# Side-chain chemistry at a nanobody interface with a DUF559 protein

A surface that sets nonpolar side chains beside arginines and exposed backbone poses a mixed chemical problem: a binder must cover the hydrophobic patch without stranding the polar groups around it. Such a site, formed largely by helices and an adjoining loop, lies on the target here, a bacterial DUF559 domain-containing protein.

Target sequence: MAIIARARAMRKALTPSEARLWVALRELRHEGLHFRRHAPLRGYYLDFFCWARGVIVEVDGGSHLDEDRARQDRVRDVVFAREGLITLRYDNLMVRDELAQVVEDVRGRCLARPTRSPLRGDHPPPQGEGEDFS

Starting nanobody (VHH) sequence: ELQLVESGGGLVQAGGSLTVSCAASGFTVSDYLMGWSRQAPGKERELVAYILKDGSNGYEDTVKGRFTISRDNAKNTLYLQMNSLKPEDTAMYYCARGGETDDSYDYWGQGTQVTVSG

Structure prediction before any mutation:
């Protein structure tokens, strides 16, 4: 109980690269691509989630050096893939140095996917931290 | 020598307004992602507002619409204007500079206390 609550609280701290990416991703709303930040889904908090296209975007810090974390990420990605969601992962340096390319890759992957029908049991998109934006 | 010095904290009534400042020396604030974090007693530090090199900004949801981050490049100073303050905004407020790798913040000020009484 306490460990789970502390883990959730710790994940609320935005890193500089998450903040940088978010400022850019939210501008995609002008093209109909609405991302939620820190979106809860199936017991996880997703960095950025476009529900209408089923696209998850994650920024990986030093997690590639932690095999347990990398394995947990792979399990999560498989779980969501079975539900028709894709996960796009970018490391901090890609976000810092290649932001325009990261955003264009996200945009292109979103636009290549069909718009998901509203799911009555899941609509509106899973409750976020209220930082939803449109 | 790099320094971040916060000021402007104090005691304010709920519903009131307050502006905190962060004077930077040793670097130019407009060259970095800058932010304001806060830490209440017994709570973890949380980023509440941030501003990018190009002036774009963002906010934590609990302060969006009430807080405004800005900077004055001539004074090399970062600001946080806080309106409609609530008791839960009571915290030590820190300014922070985004680090070279963007995975963390590499410099923090010593903080300025904001206390909101009902």
């Amino acid at each position: 109980m306490a460990i789970i609550a502390r883990a959730r609280a710790m994940r609320k701290a935005l890193t500089p690269s998450e903040a940088r990416l978010w400022v850019a991703l939210r501008e995609l709303r002008h093209e109909g691509l609405h991302f939620r930040r820190h979106a809860p889904l199936r017991g996880y908090y997703l960095d950025f989630f476009c529900w209408a296209r089923g696209v998850i975007v994650e920024v990986d810090g030093g997690s590639h050096l932690d095999e347990d974390r990398a394995r947990q990420d792979r399990v999560r990605d498989v779980v969501f893939a079975r539900e028709g969601l894709i996960t796009l992962r970018y490391d901090n340096l890609m976000v810092r140095d290649e932001l325009a390319q990261v955003v264009e890759d996200v945009r292109g992957r979103c636009l290549a996917r069909p718009t998901r029908s509203p799911l009555r049991g899941d609509h509106p998109p899973p409750q976020g931290e209220g930082e939803d934006f449109s | 020598e790099l320094q971040l010095v916060e000021s402007g904290g104090g005691l304010v009534q709920a519903g009131g307004s307050l502006t905190v400042s962060c004077a930077a020396s040793g670097f130019t604030v407009s060259d970095y992602l800058m932010g304001w974090s806060r830490q209440a007693p017994g709570k973890e530090r949380e980023l509440v507002a941030y501003i990018l090199k190009d002036g774009s900004n963002g906010y934590e949801d609990t302060v969006k619409g009430r807080f405004t981050i800005s900077r004055d490049n001539a004074k090399n100073t970062l600001y946080l204007q806080m309106n409609s303050l609530k008791p839960e905004d009571t915290a030590m407020y820190y300014c922070a500079r985004g680090g070279e790798t963007d995975d963390s913040y590499d410099y923090w000020g010593q903080g300025t206390q904001v206390t909101v009484s009902g």

All structures and outcomes below are computational predictions, untested by experiment. Numbering is sequential along each chain and follows no antibody scheme. Residues belong to the binder unless assigned to the target.

## The CDR3 loop

Trial 1 combines T101→E and Y105→E. T101 only grazes target N92, L93 and R96, whereas Y105 lies against target T15 and P16 and hydrogen-bonds to the backbone of target L14. Following these edits, the complex is predicted to be far less stable than with the starting design, and no reliable binding geometry emerges. Loss of the aromatic ring over the proline is a plausible cause, although the edits are not tested separately.

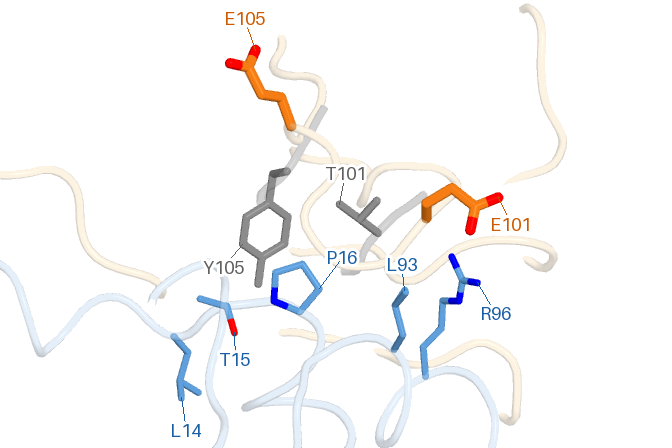
T101→E and Y105→E laid onto the earlier pose, with old side chains in gray, new ones in orange, and target L14, T15, P16, L93 and R96 in blue. The close-ups each come from a single predicted structure, whose polar contacts are dashed; only those that persist from model to model count as bonds in the text.

Trial 2 makes D102→G and D103→S. D102 contacts target P16, S17 and R96, hydrogen-bonds through its backbone to target S17, and forms a salt bridge with target R20. D103 lightly brushes target T15, P16 and N92. Benchmarked against the starting design, the variant ranks lower for predicted binding. Its placement is uncertain, but removing negative charge near the arginines and making the loop more flexible could both contribute.

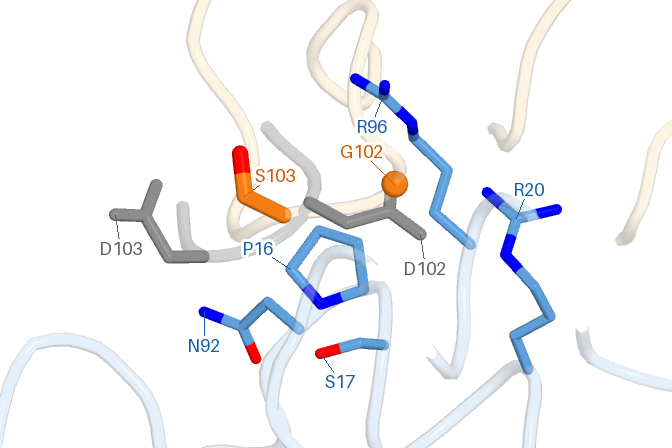
D102→G and D103→S superposed on the earlier pose, near target P16, S17, R20, N92 and R96.

Trial 3 introduces S104→D at a serine in marginal contact with target P16. Predicted binding after the edit is about on par with that of the starting design, which is retained. The aspartate makes equally little contact, suggesting that its charge falls outside the working interface.

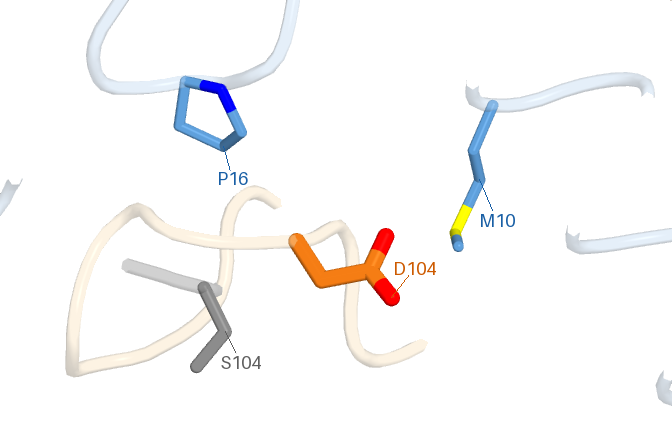
S104→D with target M10 and P16.

## CDR1 and CDR2 along the target helix

Trial 4 pairs L33→R in CDR1 with N57→T in CDR2. L33 rests on target P16, and the backbone of N57 hydrogen-bonds to target R26. The modelled grip on the target loosens greatly, and the new contacts cannot be assigned. A long cationic side chain may be ill suited to a nonpolar contact close to target R20.

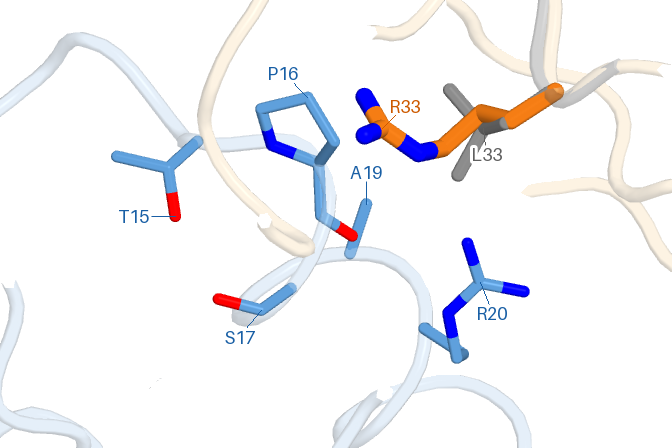
L33→R laid onto the earlier pose, beside target P16, A19 and R20.

Trial 5 makes Y50→F in CDR2, where the tyrosine sits against target L14, A19 and V23. On the computed evidence, the edit is a gain for binding, and the variant becomes the best design so far. F50 keeps those contacts and adds target W22, while framework K64 now meets target S134. The tyrosine hydroxyl has no hydrogen-bond partner on the target, so removing it probably makes the ring easier to bury in this hydrophobic patch.

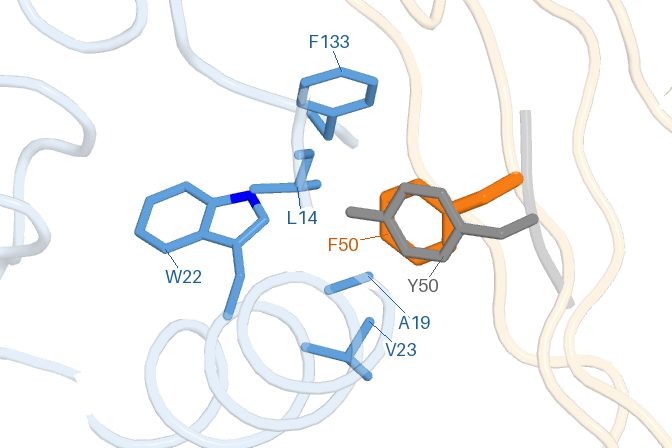
Y50→F among target L14, A19, W22 and V23.

Trial 6 tests L33→Y, replacing the leucine that lies on target P16. Following the edit, the complex is predicted to be less stable. Y33 reaches target A19 as well as P16, but the binder shifts. Framework L47 gains contact with target A13, while K64 leaves target S134, and backbone hydrogen bonds from E100 to target R96 and from D102 to the backbone of target S17 are lost. The larger ring appears to buy local contact at the expense of the CDR3 fit.

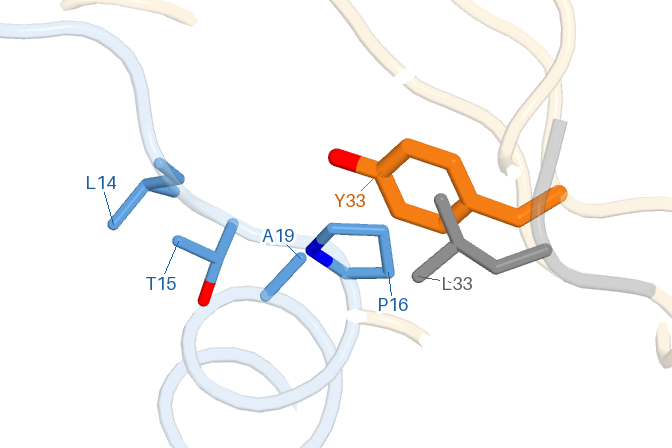
L33→Y with target L14, T15, P16 and A19.

Trial 7 combines L33→W and L52→R, at leucines that touch target P16 and V23, respectively. Benchmarked against the best design so far, the variant ranks far lower for predicted binding. No dependable pose is obtained. Crowding by the indole and a positive charge beside the target's valine are both possible explanations.

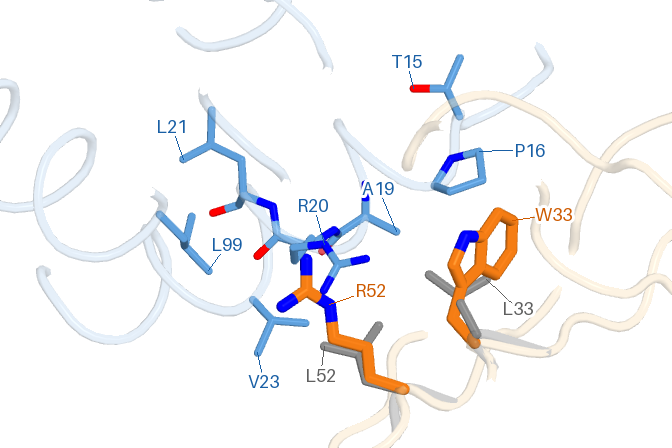
L33→W and L52→R superposed on the earlier pose, near target P16, A19, R20 and V23.

Trial 8 makes F50→Y and L52→F. F50 covers target L14, A19, W22 and V23, and L52 shares the contact with that valine. The predicted grip loosens sharply, leaving the binder's position unresolved. Trial 5 implies a cost for restoring the hydroxyl, and a rigid ring at position 52 may crowd the same patch.

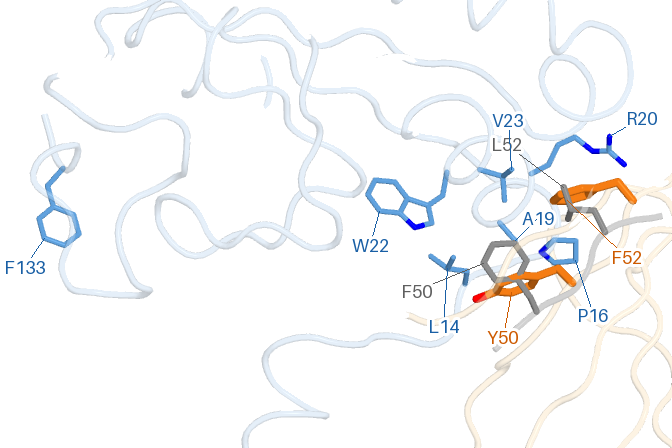
F50→Y and L52→F with target L14, A19, R20, W22 and V23.

## The surface around target P16 and R20

Trial 9 introduces G98→E and Y105→W in CDR3. G98 scarcely reaches target P16, while Y105 covers target T15 and P16 and bonds to the backbone of target L14. Predicted binding after these edits is better than that of the best design so far, and both are carried forward with F50. E98 lies against target P16 and forms a salt bridge with target R20, and W105 preserves the tyrosine's interactions.

The pose also shifts. L33 gains target R20, and D103 hydrogen-bonds to target T15 and the backbone of target S17. D102 gives up its contact with target P16 and its backbone-to-backbone bond with target S17, and K64 leaves target S134. Charge pairing and a broader aromatic surface may both help, but neither edit can be credited alone.

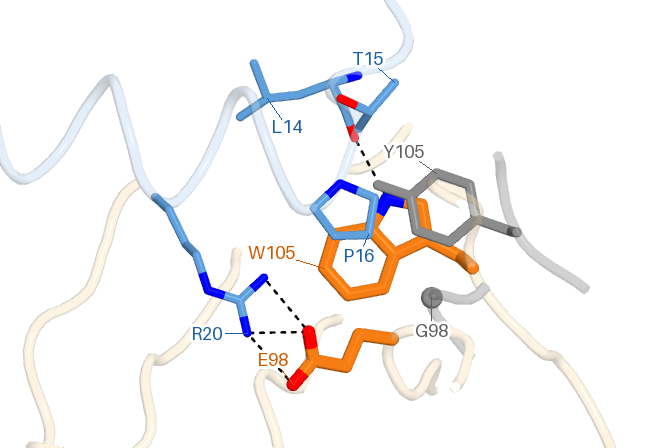
G98→E and Y105→W with target L14, T15, P16 and R20.

Trial 10 pairs L33→Q with L52→W. L33 now touches target P16 and R20, and L52 touches target V23. As modelled, the pair is a large loss for binding. The binder adopts a different pose, in which Q33 contacts target P16 and hydrogen-bonds to its backbone, and W52 lies on target R20 and V23. The rearrangement suggests that the earlier pose does not accommodate the added polarity, the added bulk, or both.

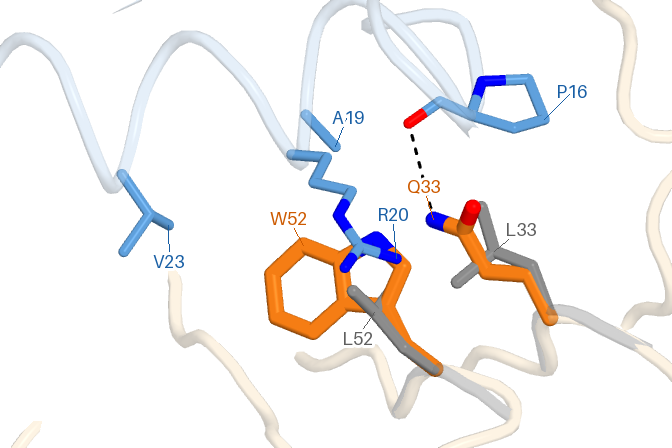
L33→Q and L52→W near target P16, A19, R20 and V23, with the earlier binder laid onto the new pose.

Trial 11 makes E98→D, shortening the side chain that contacts target P16 and pairs with target R20. Following the edit, the complex is predicted to be much less stable. The binder docks differently, with D98 hydrogen-bonding to target W22 and forming salt bridges with target R26 and R37. Charge alone seems insufficient: glutamate's extra methylene probably provides the reach needed to engage both original partners.

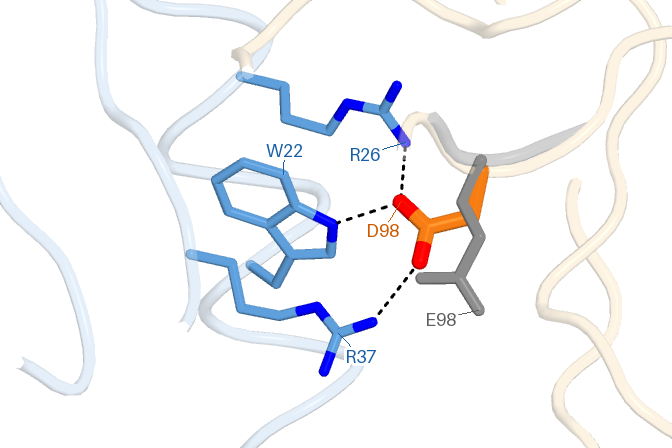
E98→D near target W22, R26 and R37, with the earlier binder laid onto the new pose.

## The hydrophobic patch and the flank near target N92 and R96

Trial 12 combines F50→W and E100→Y. F50 sits against target L14, A19, W22 and V23, while E100 at this stage only skims target R96. Benchmarked against the best design so far, the variant ranks higher for predicted binding, and both edits are kept. W50 retains the nonpolar contacts and adds a hydrogen bond to the backbone of target A19. Y100 bonds through its own backbone to target R96, and K64 comes close to the like-charged target R26. An indole that supplies both hydrophobic surface and a satisfied donor offers a reasonable explanation, although Y100 may share the credit.

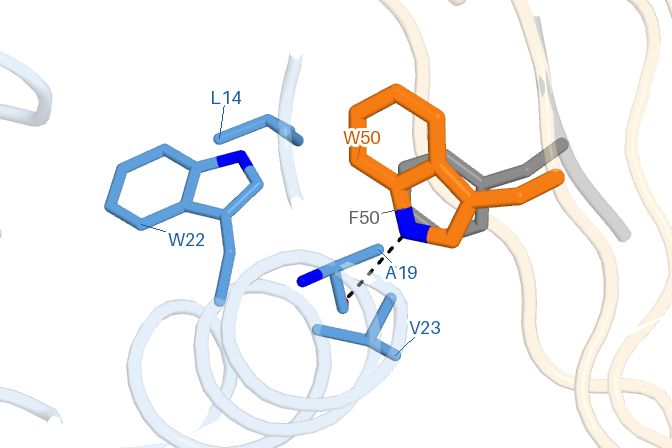
F50→W among target L14, A19, W22 and V23.

Trial 13 makes L33→I and D103→F. L33 contacts target P16 and R20. D103 hydrogen-bonds to target T15 and S17, including the serine's backbone, and rests against target S17 and N92. Predicted binding after these edits is far worse than that of the best design so far. I33 keeps the leucine's partners, while F103 trades the hydrogen bonds for contact with target N92, L93 and R96. In the shifted pose, D102 regains backbone hydrogen bonds to target S17, but E98 loses its salt bridge to target R20, which may account for part of the decline.

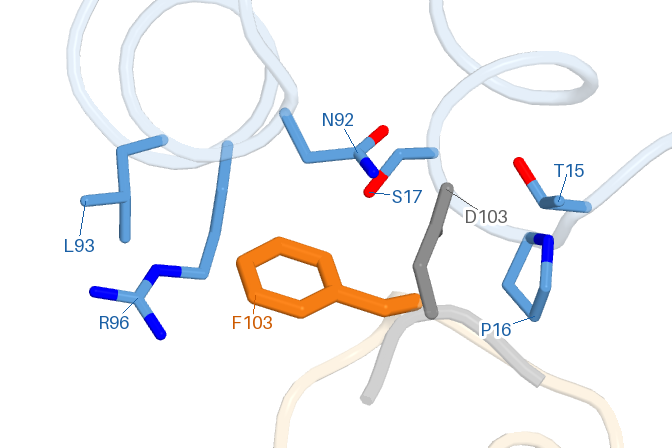
D103→F with target T15, S17, N92, L93 and R96.

Trial 14 pairs the same D103→F with N57→T, at an asparagine that only brushes target V23. The modelled grip neither tightens nor loosens appreciably, and the edits are not kept. T57 remains peripheral, and F103 again settles against target N92, L93 and R96 as the pose shifts. This packing may offset the lost hydrogen bonds, which would implicate L33→I, alone or in combination, in the preceding result.

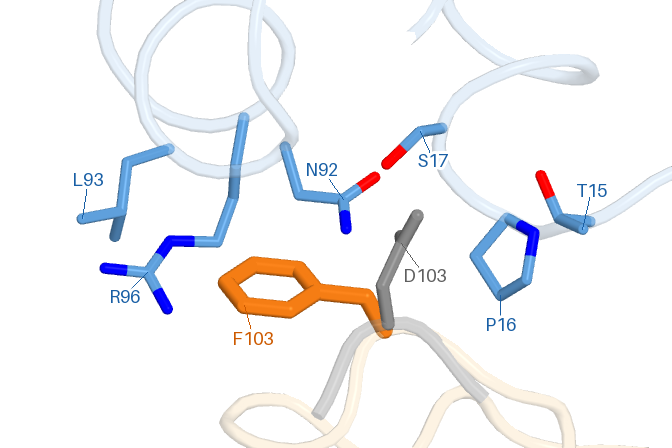
D103→F beside target T15, P16, S17, N92, L93 and R96.

Trial 15 tests L33→I with Y100→W. The leucine touches target P16 and R20, and the tyrosine's backbone bonds to target R96. In the prediction, the pair amounts to a loss for binding. I33 retains only target R20, W100 makes no persistent contact, and K64 moves away from target R26. Isoleucine branches nearer the backbone and may fit the proline less well, but the lost hydrogen bond could also matter.

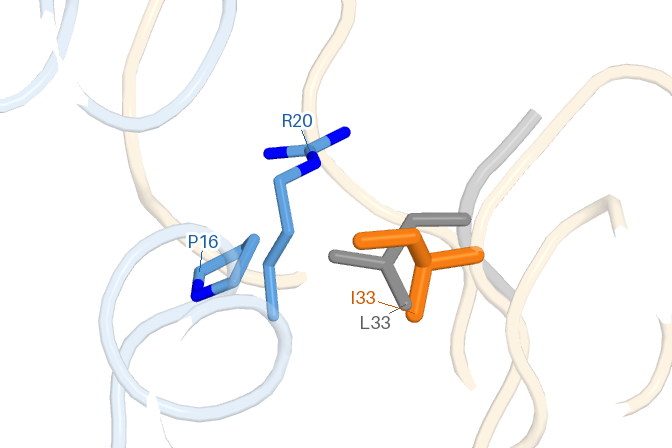
L33→I with target P16 and R20.

## The target's loop-to-helix junction

Trial 16 introduces D103→T at the aspartate that hydrogen-bonds to target T15 and S17 and contacts target N92. Following the edit, the complex is expected to be less stable. T103 keeps only the contact with target N92, and the binder shifts so that D102 meets target P16 and bonds through its backbone to target S17. Threonine apparently offers neither a carboxylate suited to the start of a helix nor the broad compensating surface of phenylalanine.

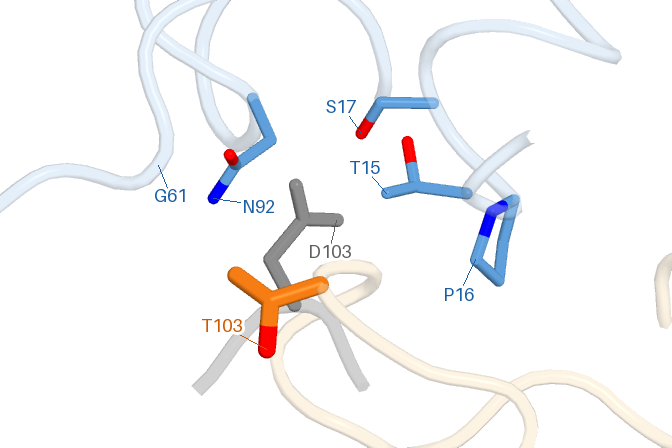
D103→T with target T15, P16, S17 and N92.

Trial 17 combines L33→R and W105→Y. L33 lies against target P16 and R20, while W105 covers target T15 and P16 and bonds to the backbone of target L14. Benchmarked against the best design so far, the variant ranks far lower for predicted binding, and it cannot be placed with confidence. Because tyrosine makes the same contacts at position 105 in earlier designs, an arginine facing target R20 is the likelier cause, consistent with trial 4.

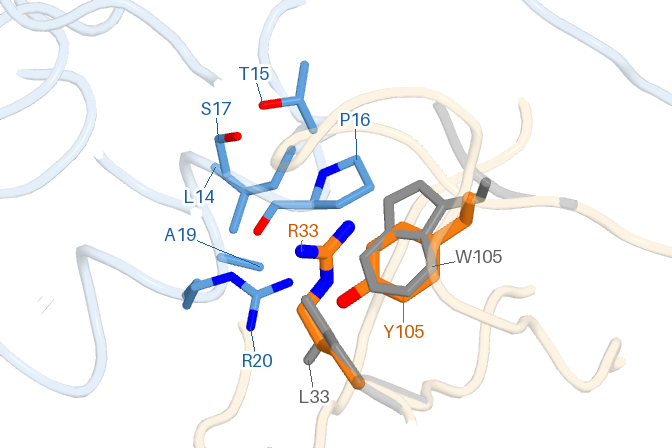
L33→R and W105→Y laid onto the earlier pose, near target L14, T15, P16 and R20.

## What the site asks of a binder

The best design overall comes from trial 12. It differs from the start by Y50→W, G98→E, E100→Y and Y105→W, ranks far higher for predicted binding, and has a confidently modelled interface.

Final sequence: ELQLVESGGGLVQAGGSLTVSCAASGFTVSDYLMGWSRQAPGKERELVAWILKDGSNGYEDTVKGRFTISRDNAKNTLYLQMNSLKPEDTAMYYCAREGYTDDSWDYWGQGTQVTVSG

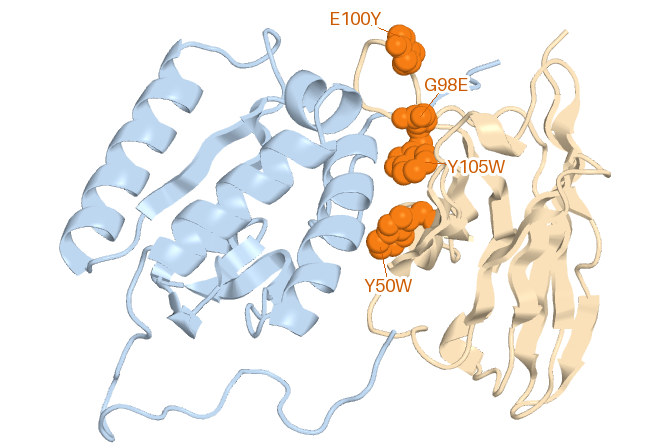
The whole final complex, with the target in pale blue, the binder in pale orange, and side chains that differ from the start as orange spheres.

The predictions favor an aromatic residue at position 50 over target L14, A19, W22 and V23. Phenylalanine outranks tyrosine, and the best design uses a tryptophan that also bonds to the target backbone. Leucines at 33, 47 and 52 complete the nonpolar surface. In CDR3, the favored arrangement has a glutamate at 98 long enough to reach target R20, and an aromatic hydrogen-bond donor at 105 over target T15 and P16. Aspartate at 103 engages target T15 and S17, although phenylalanine is tolerated there in one pairing. Position 100 meets target R96 through its backbone, so its side-chain preference is less clear, and positions 57 and 104 appear peripheral.

The predictions disfavor aspartate at 98, threonine at 103 and tyrosine at 33. With less certainty, because the edits come in pairs, they also argue against the other tested replacements of L33, bulky or cationic residues at 52, glutamates at 101 and 105 together, and removing both aspartates at 102 and 103.